# Fitting a minibinder to a GntR family repressor

How can a small protein grip a helical surface where nonpolar patches lie among charged side chains? It must cover those patches without leaving charges cut off from both water and a partner. The target is an alphaproteobacterial GntR family regulator, the transcriptional repressor for the pyruvate dehydrogenase complex.

Target sequence: MTDPVSRKREEPGTATSTVADELVRMILGHMVPGASLPSEAELAIQHGVSRVTVREAVKMVAGKGLLDLARGRRAVVKAPDAAALGEFMIYIVHSDPKGVFDLVEIRMSLEVQSAGLAAQRATGPALAAIEHTLKDMRAAQGPSAGDEDEQLFHEADVAFHQAIAMASGNRILTSLFEAMAPALKRSFFLSRRGRQIRGQNAEHTILAHQRVLDCIIAGDTPGAEAAMRVHLTDAARDMRAAINGEKWSG

Starting minibinder, 67 residues: SLSRFQEFRLELALAHVAIEEGKTAEEFEEDLKEAKELFAKGLDEELVEKFNLGEAAKIYAVFDFDE

All structures and binding outcomes here are computed, not measured. Each variant carries replacements in the parent, the best binder so far.

## 1. Ala25 to Val, Glu29 to Gln

Problem: Does this variant gain or lose affinity compared with the parent?

Solution: Neither; predicted affinity is about the same, and the parent stays. Both positions lie in binder helix 2, but neither design can be placed reliably on the target, so contacts offer no explanation.

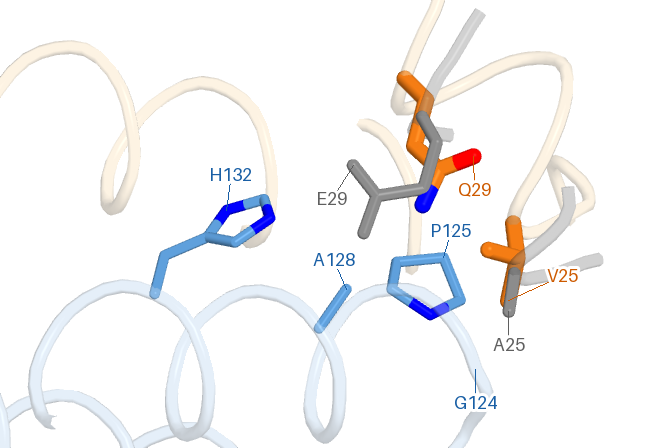
Ala25 to Val and Glu29 to Gln, old side chains gray and new orange, with target Gly124, Pro125, Ala128 and His132 in blue. In every panel, a dashed line is a polar contact in that particular model; some don't hold up in repeat predictions, and the text doesn't count them.

## 2. Ile19 to Glu

Problem: Which binds more strongly, Ile19 to Glu or the parent?

Solution: The parent is predicted to. A charge replaces a nonpolar side chain in helix 1, but with both placements uncertain, the cause remains open.

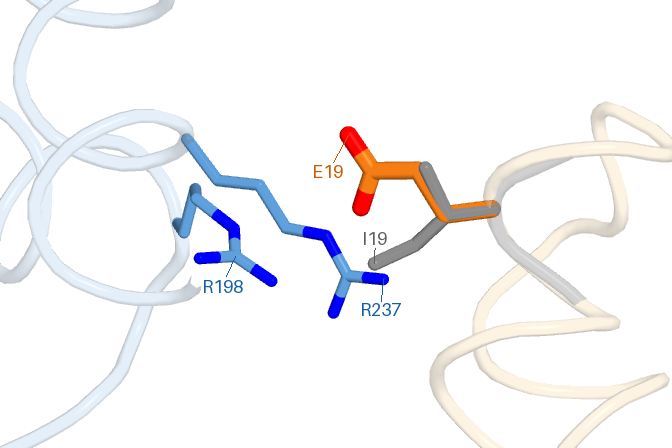
Ile19 to Glu, with the parent overlaid on the variant's pose, and target Arg198 and Arg237.

## 3. Phe65 to Asp

Problem: Describe how Phe65 to Asp binds compared with the parent.

Solution: It is predicted to bind far more tightly and becomes the parent. The binder now has a well-defined placement, yet its loop residue Asp65 makes no lasting target contact, so the benefit may be indirect.

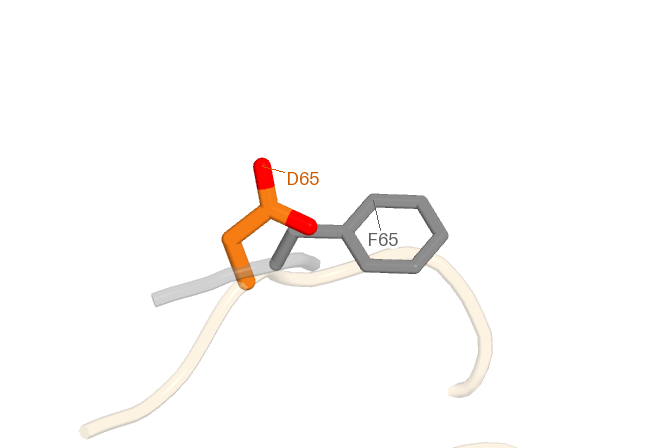
Phe65 to Asp, with the earlier binder overlaid on the variant's pose and no target residue nearby.

## 4. Arg9 to His, Leu12 to Arg

Problem: Does this variant outperform the parent at binding?

Solution: No, it is predicted to underperform. In helix 1, Arg9 forms a salt bridge with target Glu155, which His9 only grazes. Leu12 rests against target Ala159, Gln162, Ala163 and Met166, whereas Arg12 keeps Ala159 and hydrogen-bonds to Gln162. Lost charge pairing, lost nonpolar contact or both could be responsible.

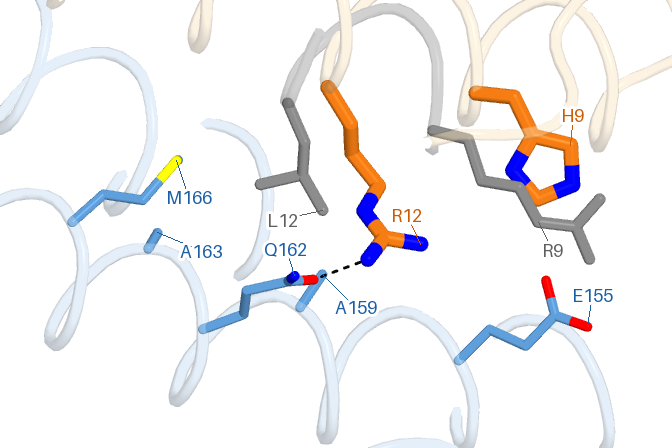
Arg9 to His and Leu12 to Arg, with target Glu155, Ala159, Gln162, Ala163 and Met166.

## 5. Phe28 to Met

Problem: Would Phe28 to Met bind less well than the parent?

Solution: Yes, far less well in the prediction. Phe28 in helix 2 covers target Pro125, Ala128 and Ala129, while the variant has no reliable placement. Flexible methionine may substitute poorly for a rigid ring against these small residues.

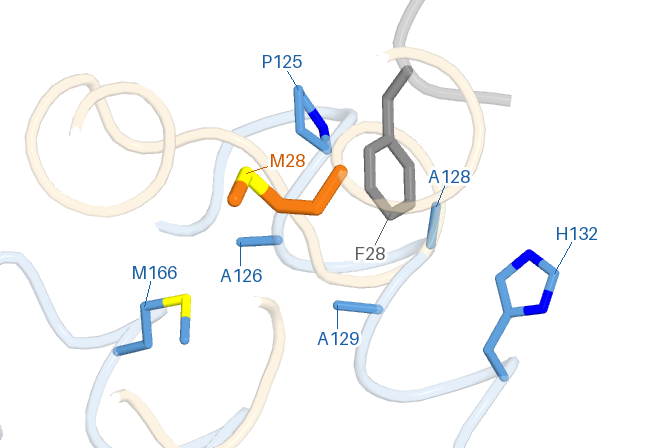
Phe28 to Met, overlaid on the parent's pose, with target residues including Pro125, Ala128 and Ala129.

## 6. Phe28 to Trp

Problem: True or false: with Phe28 to Trp, the binder no longer binds as well as the parent.

Solution: False; predicted binding is about equal, and Phe28 stays. Trp28 keeps the same target partners and adds His132, while binder Glu29 and Leu32 lose their packing against that histidine. Either aromatic ring seems to suit this patch.

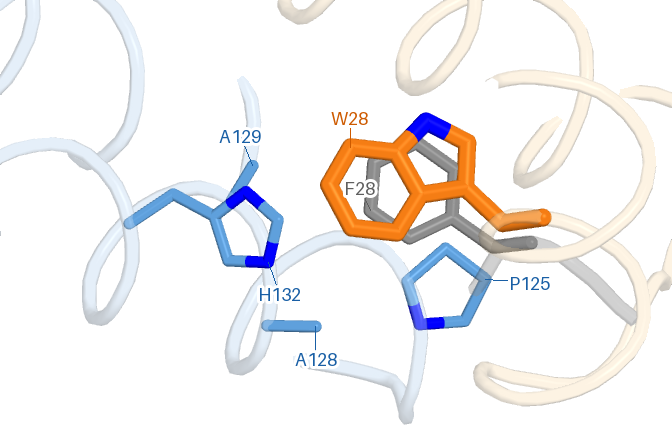
Phe28 to Trp, with target Pro125, Ala128, Ala129 and His132.

## 7. Ser1 to Asn

Problem: Does Ser1 to Asn gain or lose affinity?

Solution: It loses predicted affinity. The terminal Ser1 makes a backbone hydrogen bond to target Glu148, whereas Asn1 has no persistent partner. Binder Asp66 also approaches target Glu155, so repulsion may add to the cost.

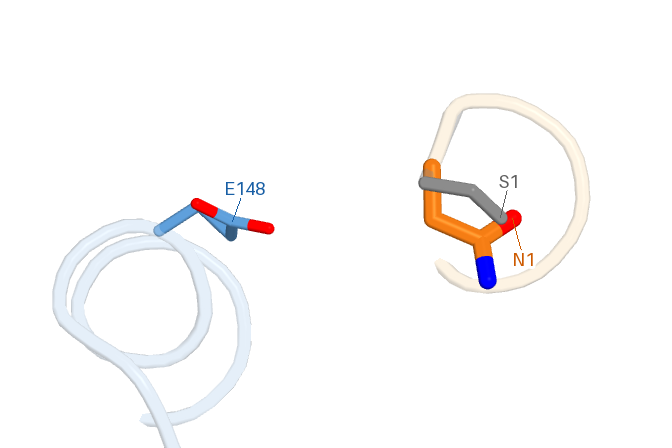
Ser1 to Asn, with target Glu148.

## 8. Phe5 to Met, Lys23 to Tyr

Problem: Rank this variant against the parent: which binds more strongly?

Solution: The parent, by a large predicted margin. Its Phe5 in helix 1 lies against target Gln151, Leu152 and Glu155, and its loop residue Lys23 brushes target Pro125. The variant has no dependable placement, and this comparison cannot separate the replacements.

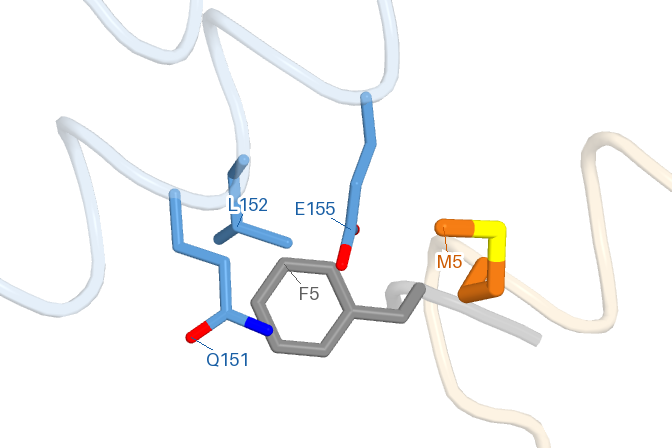
Phe5 to Met, with target Gln151, Leu152 and Glu155.

## 9. Glu11 to Tyr, Ala18 to Tyr

Problem: How does this variant bind compared with the parent?

Solution: Far more weakly, as modelled. In helix 1, Glu11 sits near the like-charged target Asp136, and Ala18 fits against target Pro125. With the tyrosines, placement becomes uncertain; either bulky ring might crowd the interface.

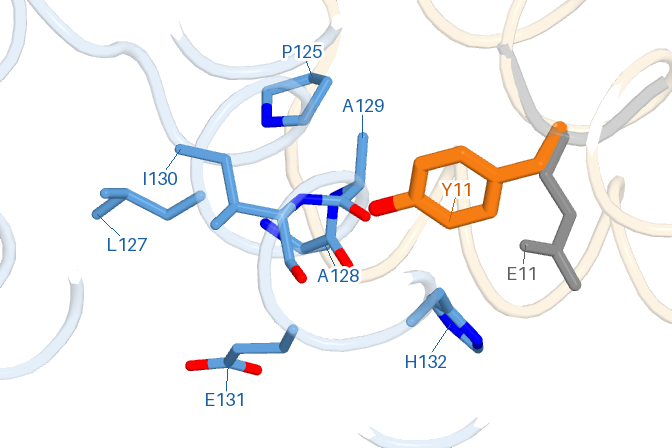
Glu11 to Tyr, overlaid on the parent's pose, with target residues including Pro125, Ala129 and His132.

## 10. Thr24 to Val

Problem: Does Thr24 to Val outperform the parent?

Solution: No, its predicted binding is far weaker. Loop residue Thr24 only skims target Pro125, so contacts do not explain why the variant lacks a clear placement. The hydroxyl that valine lacks may help shape the binder's loop.

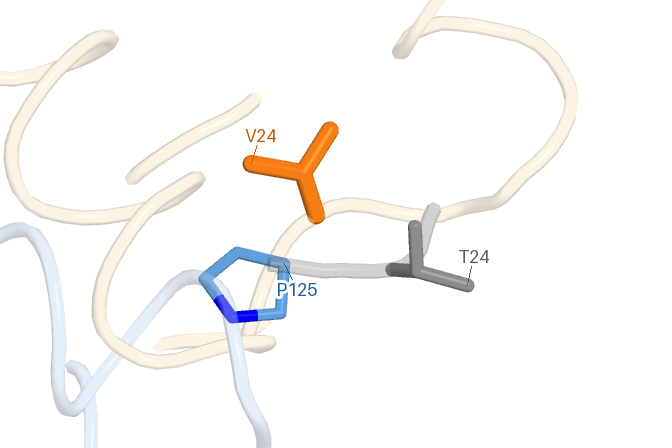
Thr24 to Val, overlaid on the parent's pose, with target Pro125.

## 11. Phe8 to Ile

Problem: Would Phe8 to Ile bind less well than the parent?

Solution: No, it is expected to bind far better and becomes the parent. Ile8 in helix 1 keeps target Asp136, Glu155 and Ala156 but releases Leu152. Binder Glu11, Glu55 and Tyr60 gain contact with target His132, Ala79 and Gln162, respectively. The smaller side chain may let the whole binder seat better.

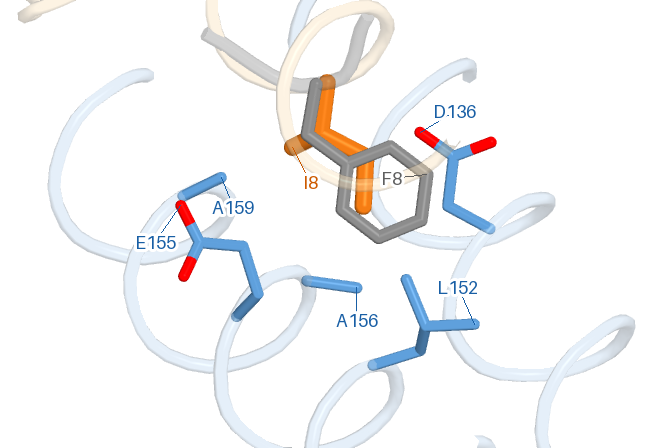
Phe8 to Ile, with target Asp136, Leu152, Glu155, Ala156 and Ala159.

## 12. Ala25 to Asp

Problem: True or false: Ala25 to Asp no longer binds as well as the parent.

Solution: True, it is predicted to bind less well. Both helix 2 side chains meet target Gly124, and binder Glu55 newly reaches target Pro33. The contacts show no clear cause, though a carboxylate may be costly to shield from water here.

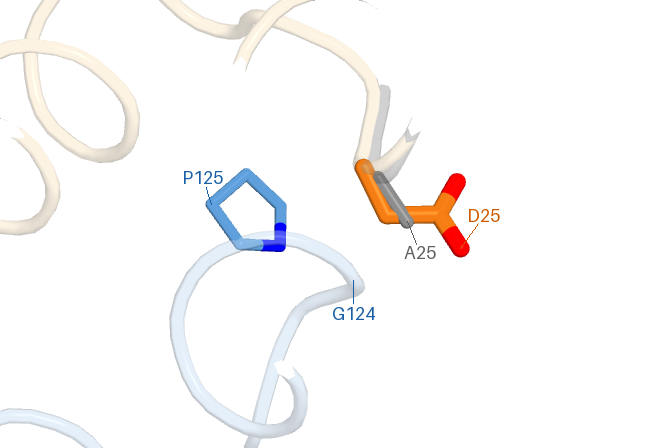
Ala25 to Asp, with target Gly124 and Pro125.

## 13. Lys23 to Tyr

Problem: Explain whether Lys23 to Tyr alone gains or loses affinity.

Solution: Neither; predicted affinity is conserved, and Lys23 stays. Both loop side chains merely brush target Pro125. This points to Phe5 to Met as the likely liability in variant 8, although the parent has since changed.

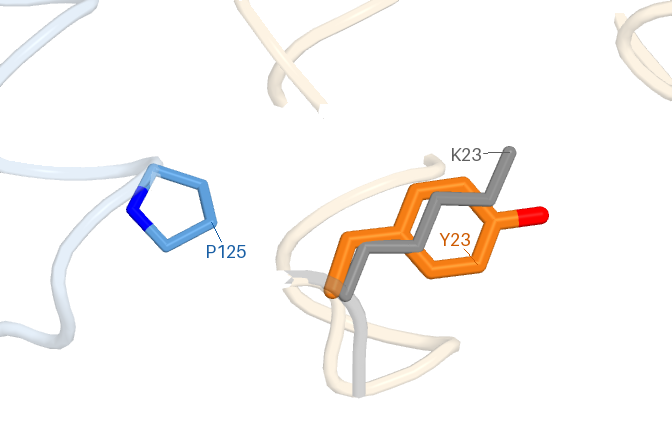
Lys23 to Tyr, with target Pro125.

## 14. Glu7 to Ala, Ala61 to Gly

Problem: Which binds more strongly, this variant or the parent?

Solution: The variant is predicted to be stronger and becomes the parent. Neither position 7 in helix 1 nor position 61 in a loop holds a target contact, before or after. Binder Arg4 gains a hydrogen bond to the backbone of target Ala139, which may help, but neither replacement can be credited alone.

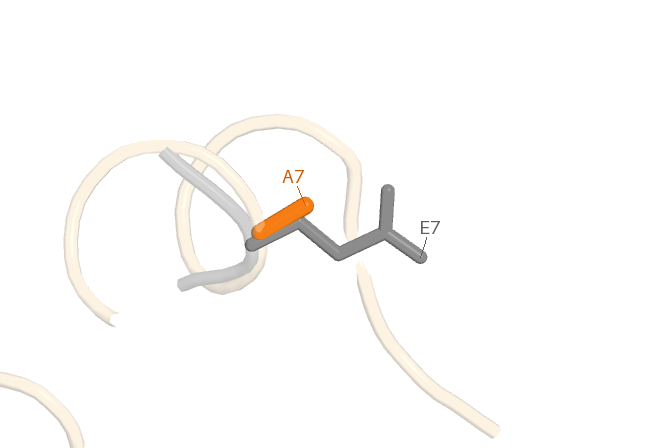
Glu7 to Ala, with no target residue close enough to draw.

## 15. Arg4 to Trp

Problem: Describe how Arg4 to Trp binds compared with the parent.

Solution: It is predicted to bind more weakly. Trp4 in helix 1 still leans on target Leu152 but loses arginine's salt bridge to target Asp149 and hydrogen bond to target Ala139. Binder Arg9 also nears the like-charged target Lys185. Packing alone appears insufficient here.

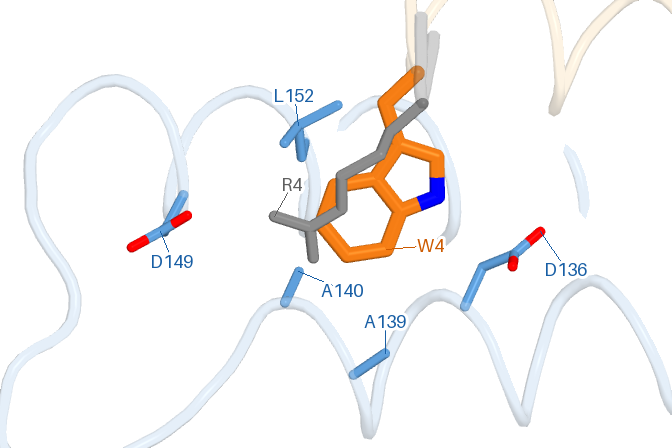
Arg4 to Trp, with target residues including Ala139, Asp149 and Leu152.

## 16. Glu11 to His

Problem: Does Glu11 to His outperform the parent?

Solution: No, it is computed to underperform. His11 in helix 1 keeps contact with target His132 and removes the like-charge pairing with target Asp136. That looks favorable, so the contacts do not explain the loss.

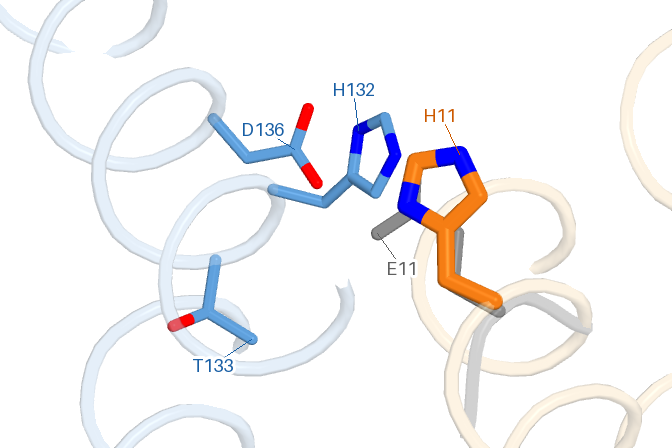
Glu11 to His, with target His132, Thr133 and Asp136.

## What this target wants

The best design is variant 14, which carries Glu7 to Ala, Phe8 to Ile, Ala61 to Gly and Phe65 to Asp. It is predicted to bind far better than the start, through a confidently modelled interface.

Final sequence: SLSRFQAIRLELALAHVAIEEGKTAEEFEEDLKEAKELFAKGLDEELVEKFNLGEAAKIYGVFDDDE

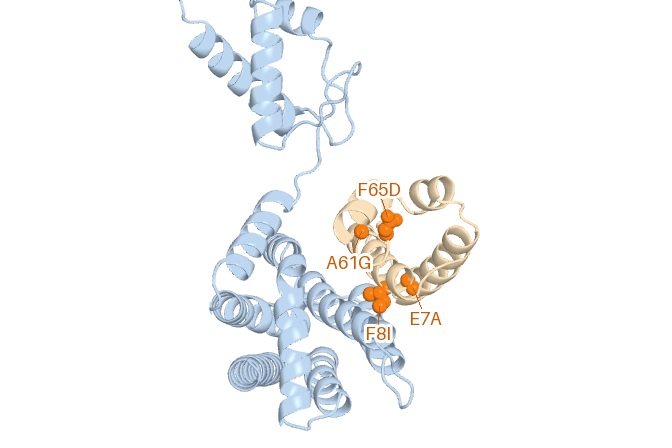
The final complex, target pale blue and binder pale orange, with side chains that differ from the start as orange spheres.

The predictions favor a nonpolar face on binder helix 1: Phe5 against target Leu152, Ile8 rather than phenylalanine against target Ala156, and Leu12 and Ile19 against target Met166. Around target Gly124 to Ala129, they favor an aromatic ring at binder position 28, accompanied by the small Ala18 and Ala25.

Polar partners surround this core. Binder Arg4, Arg9, Glu20 and Glu67 pair with target Asp149, Glu155, Arg171 and Lys185, respectively, while binder Glu29 and Tyr60 hydrogen-bond to target His132 and Glu178. The predictions also favor keeping the binder's Ser1 and, for reasons the contacts leave unclear, Glu11, Thr24 and Asp65.

In the binder, they disfavor methionine at 28 and probably 5, acidic side chains at 19 and 25, tryptophan at 4, His9 combined with Arg12, and paired tyrosines at 11 and 18.